The target was a glutathione S-transferase C-terminal domain from mdpJ of Emericella nidulans: DERSSLRILQWMSFANSDLFPAVGGVFLPRIGQRQIIQQDDGDSLRAMLQRCKYLDEHLKRSRYLVGESITIADFFAASLLMGAFAAFRRSMQERFGALCSWYDGVLEIGWFKKVAGGVPDLGL

The starting binder was a 125-residue nanobody: QVQLVESGGGSVQAGGSLRLSCAASGNIDPLFTMGWFRQGPGKEREGVASIGWYNGKTYYTDSVKGRFTISQDNAKNTIYLQMNSLKPEDTAMYFCAGIFGIPENPLDPSEYDYWGRGTQVTVSS

Structure prediction before any mutation:
């Protein structure tokens, strides 16, 4: 319905405009073989962790980003967090319990659909 | 379930050197931040040096800059403190501390969750 569509759009906007740049700031130098430059800059890491905290607090009160049903917003946000969970799983578990539970659940659904031949096309 | 074990303390004359080690055991990752703290007799615990695992960024209290060097060995989950040109005022119990994440003030002991038992450093004139 209209309210659910607006909430989906809001979370897609958060993922694209807030989460993606923060995660990119952390991992693009590392993935692109750039050396980690010693500068007064935990800024990218702090930004990523702040967005993870925001998501974690929301997910304490909501099963998925929009509500009780998984949407494209969940898959997009989870895909952006794959690097963080791969690199910092222990820190994520220590600090963001609800986010971890949500992430594992979203990936399990996505993996099942991929194995069964039905992974949604998110245009990523 | 993280444990921190310090080693390398001892007695040395002023001008001498010591190297402290701290091994972290347990399930940690590159966001674990570790540092060295010290507490002299009758004084509050103060930050000496810290290092972020992910970015290698180091911080030092002013009184040790140029004399102490913090470093890390990621393969061993260990940090080191090379202490050169030691002075009697460096005498203290030295503690290793750690936290998952990035502290806002890396030299503030109140931001760290995991602590070792400490190792004594005594510098005589």
């Amino acid at each position: 319905d209209e309210r659910s569509s607006l909430r989906i759009l809001q979370w897609m906007s958060f993922a694209n405009s807030d989460l993606f740049p923060a995660v990119g700031g952390v991992f693009l130098p590392r993935i692109g073989q750039r050396q980690i430059i010693q500068q007064d800059d935990g800024d990218s890491l702090r930004a990523m962790l702040q967005r993870c905290k925001y998501l974690d607090e929301h997910l304490k009160r909501s099963r998925y980003l929009v509500g009780e049903s998984i949407t494209i917003a969940d898959f997009f946000a989870a895909s952006l967090l794959m690097g963080a969970f791969a690199a910092f799983r222990r820190s994520m578990q220590e600090r963001f319990g609800a986010l971890c539970s949500w992430y594992d659940g979203v990936l399990e659904i996505g993996w099942f659909k991929k194995v069964a031949g039905g992974v949604p096309d998110l245009g990523l | 379930q993280v444990q921190l074990v310090e080693s390398g303390g001892g007695s040395v004359q002023a001008g001498g050197s010591l190297r402290l080690s701290c091994a972290a055991s347990g399930n940690i990752d590159p966001l674990f931040t570790m540092g060295w703290f010290r507490q002299g007799p009758g004084k509050e615990r103060e930050g000496v040096a810290s290092i972020g695992w992910y970015n290698g960024k180091t911080y030092y209290t002013d009184s040790v800059k140029g004399r102490f060097t913090i470093s890390q060995d990621n393969a061993k989950n260990t940090i080191y403190l090379q202490m050169n040109s030691l002075k009697p005022e460096d005498t203290a119990m030295y503690f290793c501390a750690g936290i998952f994440g990035i502290p806002e003030n890396p030299l503030d002991p109140s931001e760290y969750d995991y602590w070792g038992r400490g190792t004594q450093v005594t510098v005589s004139s």

The site was largely helical, combining a hydrophobic patch around target Val26, Leu45 and Phe88 with a polar stretch at Arg90, Ser91 and Glu94. In the binder, CDR1 lay against target residues 88 to 91, Tyr54 of CDR2 covered the patch, and CDR3 reached both areas. Numbering is sequential along each chain, without an antibody scheme. All structures and effects described here were computed, with the binding interface as the basis for ranking, and none was measured.

The first variant, P30Y+G56L+G101V, ranked worse than the starting sequence. Binder Pro30 had rested on target Phe88, while both glycines made little or no contact. No reliable pose emerged, so the cost could not be traced to any one of the larger side chains.

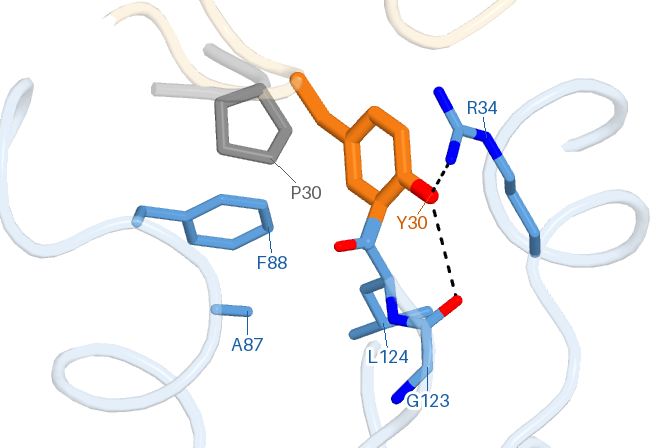
P30Y near target Ala87, Phe88 and Leu124, with the old side chain gray, the new one orange and target residues blue. The close-ups each come from a single predicted structure, whose polar contacts are dashed; only those that persist from model to model count as bonds in the text.

L31F+F100L+Y114H was computed to be very unfavorable. Binder Leu31 had contacted target Leu45, Phe88 and Ser91, Phe100 had lain along Arg90, Ser91 and Glu94, and Tyr114 had hydrogen-bonded to Glu94. The variant could not be placed with confidence, perhaps because several contacting side chains changed shape at once.

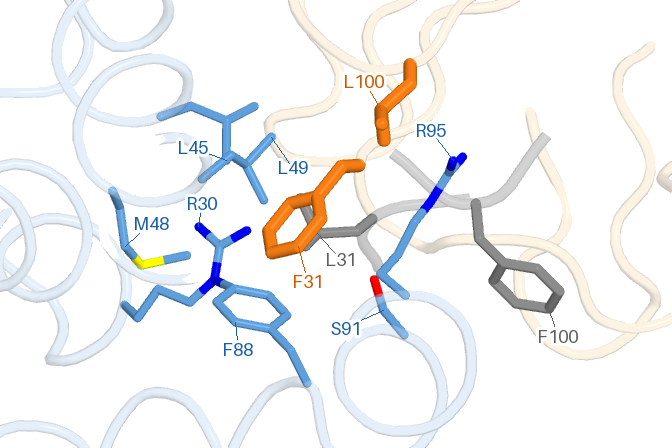
L31F and F100L with target Leu45, Phe88, Ser91 and Arg95.

Predicted binding was far weaker for L31T+F100Y, which also lacked a dependable pose. Threonine offered the target's Leu45 and Phe88 less nonpolar surface than leucine had, and tyrosine added a hydroxyl to the ring beside Glu94. Either could have been costly.

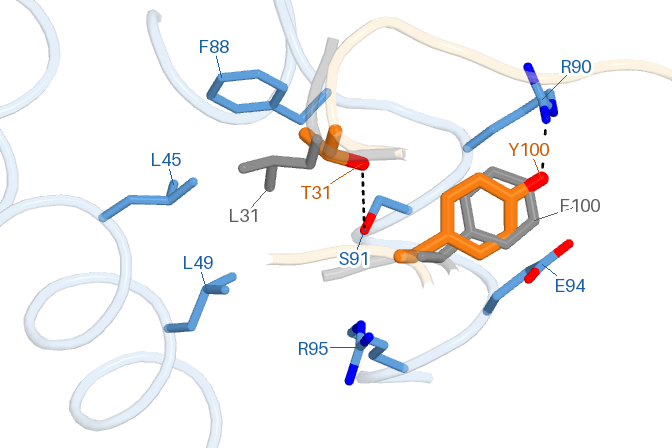
L31T and F100Y with target Leu45, Phe88, Arg90 and Glu94.

L31G+K57R+F100Y ranked far worse, with its placement uncertain. It removed the side chain at binder position 31 and altered Lys57, which had only grazed target Gln38 and Asp40. Three large losses now shared a replacement of Phe100, but all had changed Leu31 too.

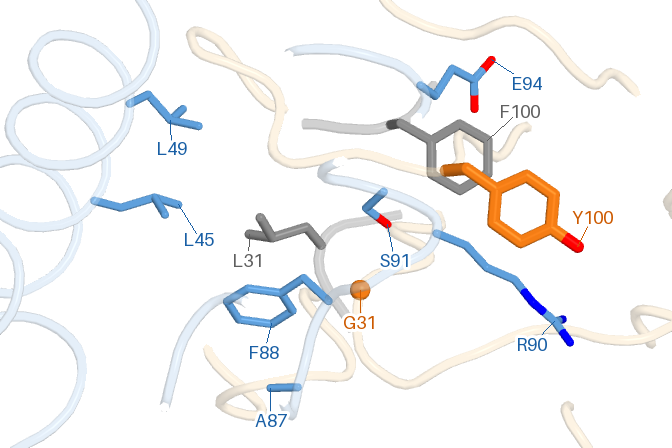
F100Y and L31G with target Leu45, Phe88, Arg90 and Glu94.

Y54F+I102L ranked better and became the parent sequence. Binder Phe54 gave up the tyrosine's hydrogen bond to the target Val26 backbone but stayed against Val26, Arg30, Leu45 and Phe88. It also reached Leu124, and its backbone hydrogen-bonded to Arg30. Binder Leu102 kept the isoleucine's contacts with target Leu45 and Arg46 and added Leu49. Broader nonpolar contact plausibly outweighed the missing hydroxyl, though neither mutation was tried alone.

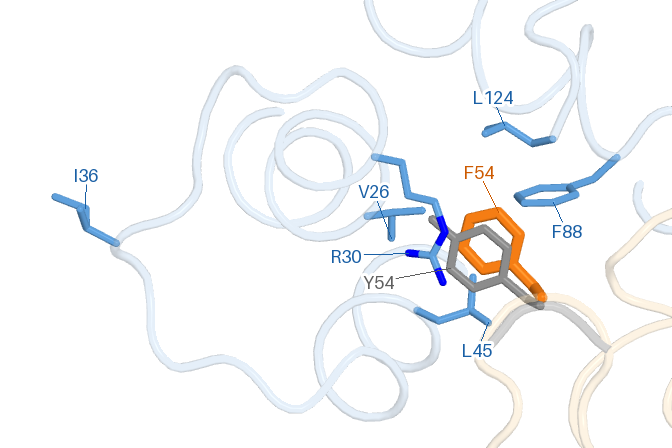
Y54F with target Val26, Arg30, Leu45, Phe88 and Leu124.

L31G+K57R+G101F was predicted to be harmless but no improvement, so the parent sequence stayed. Binder Gly101 had only brushed the target, whereas Phe101 nestled among Leu49, Phe88, Ser91, Met92, Arg95 and Phe96. In exchange, binder position 31 gave up its packing against Leu45, Leu49, Phe88 and Ser91, and Phe54 lost Leu45. Arg57 hardly reached the target. Gains and losses apparently balanced.

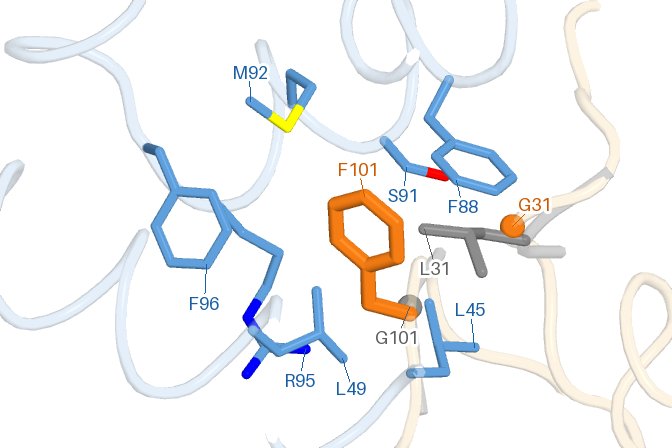
G101F and L31G with target Leu49, Phe88, Met92 and Phe96.

Predicted binding was weaker with N27D+G52R+G101F. Binder Asp27 kept the backbone hydrogen bond to target Arg90 and leaned against that residue, while Arg52 found no stable partner. With Leu31 still present, Phe101 reached Leu49, Arg95 and Phe96 but missed Phe88 and Met92. The leucine may have kept the ring from settling in.

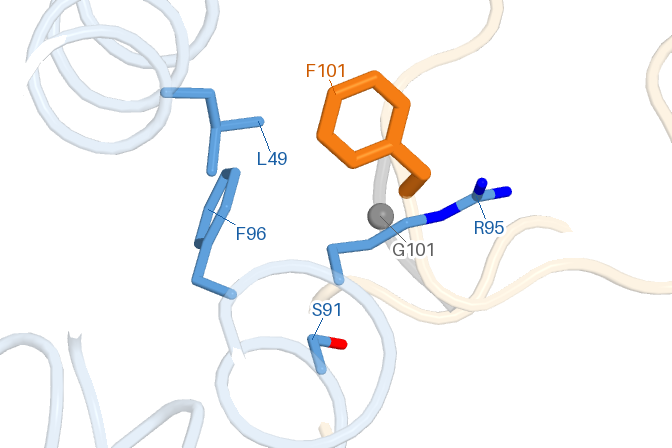
G101F with target Leu49, Ser91, Arg95 and Phe96.

D29A+P30H+F54I was predicted to be very harmful and gave no trustworthy pose. Binder Asp29 had hydrogen-bonded to target Ser91 and to the backbone of Arg90 and Ser91, which an alanine side chain cannot do. The variant also replaced Pro30 beside Phe88 and took the aromatic ring of Phe54 off the hydrophobic patch, leaving several possible causes.

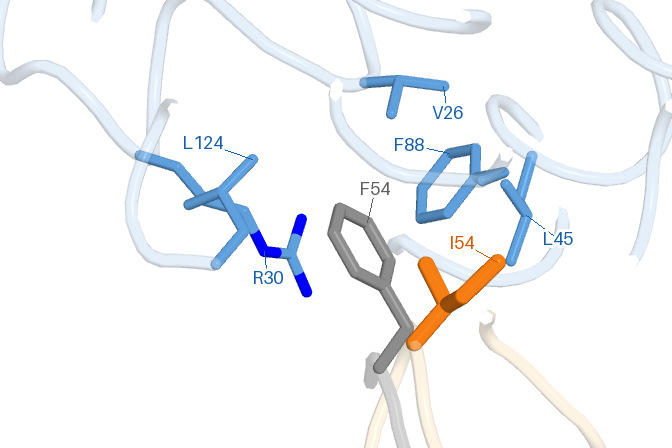
F54I, laid onto the earlier design's pose, with target Val26, Arg30, Leu45 and Phe88.

K57R+G101F ranked worse. Binder Phe101 again fell short of target Phe88 and Met92, Arg57 only skimmed Gln38 and Gln39, and Phe54 lost its backbone hydrogen bond to Arg30. This variant differed from the neutral L31G+K57R+G101F only by keeping Leu31. Glycine was therefore preferable at 31 in this setting, probably because leucine and the new ring competed for the same space.

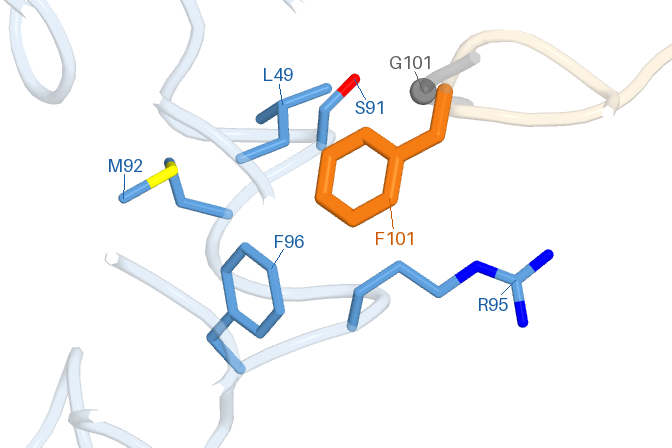
G101F with target Leu49, Ser91, Met92, Arg95 and Phe96.

L31G+G52R+G101F was computed to be favorable and was carried forward as the parent sequence. With the Leu31 side chain gone, binder Phe101 again made its fuller set of contacts, including target Phe88 and Met92. Position 52, previously without a steady contact, now formed a salt bridge from arginine to target Asp43, despite the like charge of Arg46 nearby. That bridge may explain the advantage over the version carrying K57R instead, though Arg52 had not formed it in N27D+G52R+G101F.

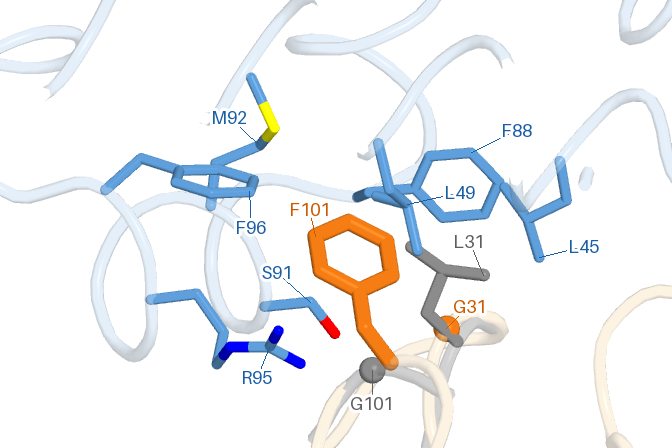
G101F and L31G with target Leu45, Leu49, Phe88, Met92 and Phe96.

For N27R+D29A, predicted binding was much weaker and no convincing pose was found. Binder Asp29 had by now been hydrogen-bonding to the target backbone from Arg89 to Ser91, and alanine removed its carboxylate. Arginine at binder position 27 also introduced a positive charge where asparagine had contacted target Arg90, so repulsion may have contributed.

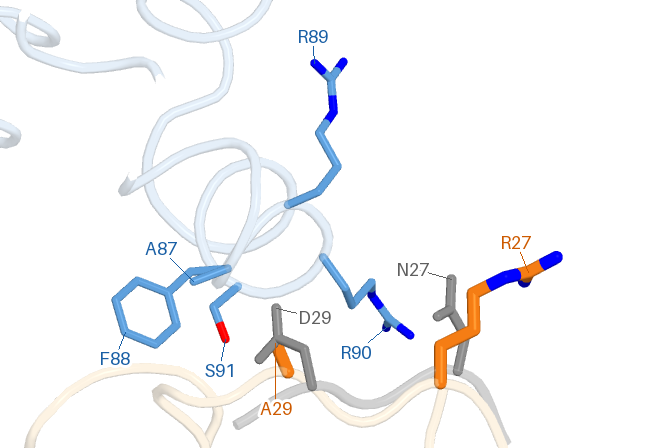
D29A and N27R, laid onto the earlier design's pose, with target Phe88, Arg89, Arg90 and Ser91.

D29Q+P30K+F101W ranked far worse, and its position on the target was unresolved. Glutamine is longer than aspartate and uncharged, so it may not have reproduced the hydrogen bonds of binder Asp29. Lysine put a positive charge where Pro30 had lightly touched target Ala87 and Phe88, and tryptophan may have been too large for the space Phe101 occupied.

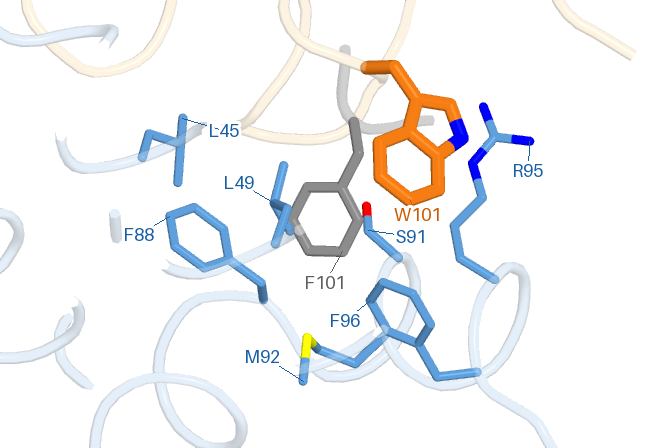
F101W with target Leu49, Phe88, Met92, Arg95 and Phe96.

F54V+N55D+F100P was computed to be strongly unfavorable. Binder Val54 kept target Phe88 and the backbone hydrogen bond to Arg30, but no longer packed against Val26, Arg30 or Leu45. Asp55 lost the asparagine's contact with target Ile37. Pro100 lost Arg90, and binder Asp29 also loosened from Arg90 and Ser91. The smaller side chains evidently covered less surface than the two aromatic rings had.

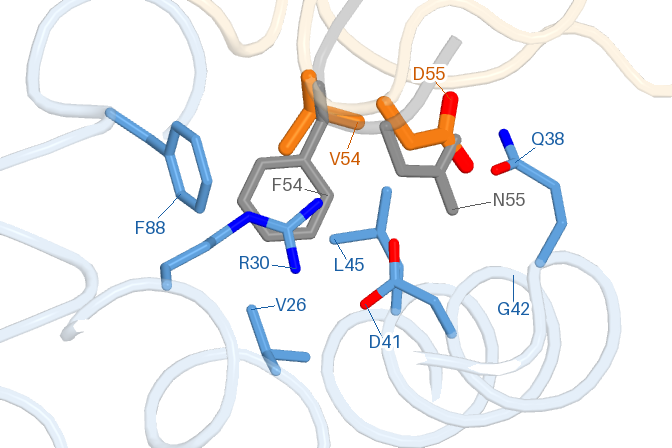
F54V and N55D with target Val26, Arg30, Leu45 and Phe88.

Predicted binding fell sharply with G56N+L102E+Y114N, which yielded no credible pose. Glutamate put a charge where binder Leu102 had met target Leu45, Arg46 and Leu49, a likely penalty beside the leucines even with an arginine close by. Asparagine at 114 may also have been too short to reach target Glu94. Gly56 had made no lasting contact.

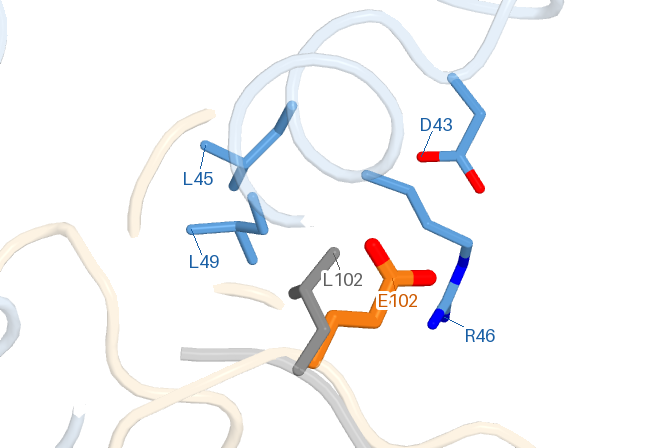
L102E, laid onto the earlier design's pose, with target Asp43, Leu45, Arg46 and Leu49.

N27D+N55D+P106G was predicted to be helpful and became the parent sequence. Binder Asp27 retained its packing and backbone hydrogen bond with target Arg90 and added a salt bridge, absent when N27D was tried earlier. Asp55 traded the contact with Ile37 for a faint one with Arg30, and position 106 had no steady contact before or after. The salt bridge was the likeliest source of the gain, but was not isolated.

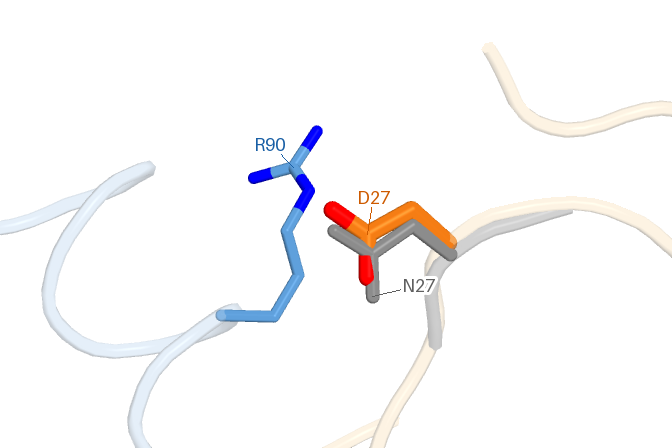
N27D with target Arg90.

This variant, carrying N27D+L31G+G52R+Y54F+N55D+G101F+I102L+P106G, was the best overall. It ranked far better than the start, with a moderately confident predicted interface: QVQLVESGGGSVQAGGSLRLSCAASGDIDPGFTMGWFRQGPGKEREGVASIRWFDGKTYYTDSVKGRFTISQDNAKNTIYLQMNSLKPEDTAMYFCAGIFFLPENGLDPSEYDYWGRGTQVTVSS

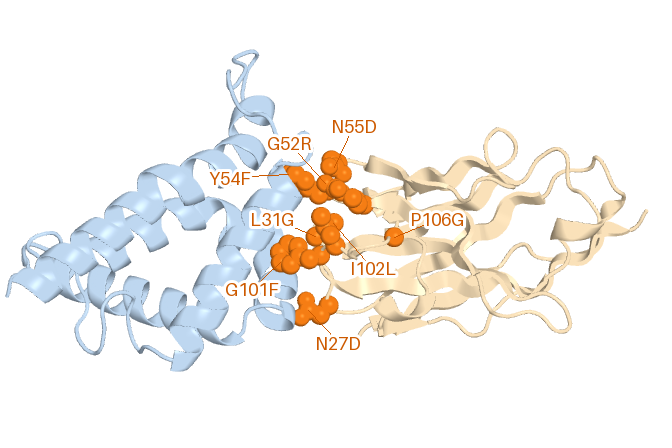
The final complex, with the target pale blue, the binder pale orange and side chains that differ from the start as orange spheres.

For this target, the predictions favored a nonpolar center with matched charges around it. The center used binder Phe54 over target Val26, Leu45 and Phe88, Leu102 against Leu45 and Leu49, and Phe101 among Leu49, Phe88, Met92 and Phe96, with glycine at 31 apparently making room. Around it, binder Asp29 hydrogen-bonded to target residues 89 to 91, Phe100 lay along Arg90 and Glu94, Asp27 paired with Arg90, and Arg52 paired with Asp43.

The predictions argued against replacing Asp29 or Phe100, shrinking the ring at 54, putting a charge at 102, or combining Phe101 with Leu31. Because every variant carried several mutations, most of these preferences remained inferences about the individual positions.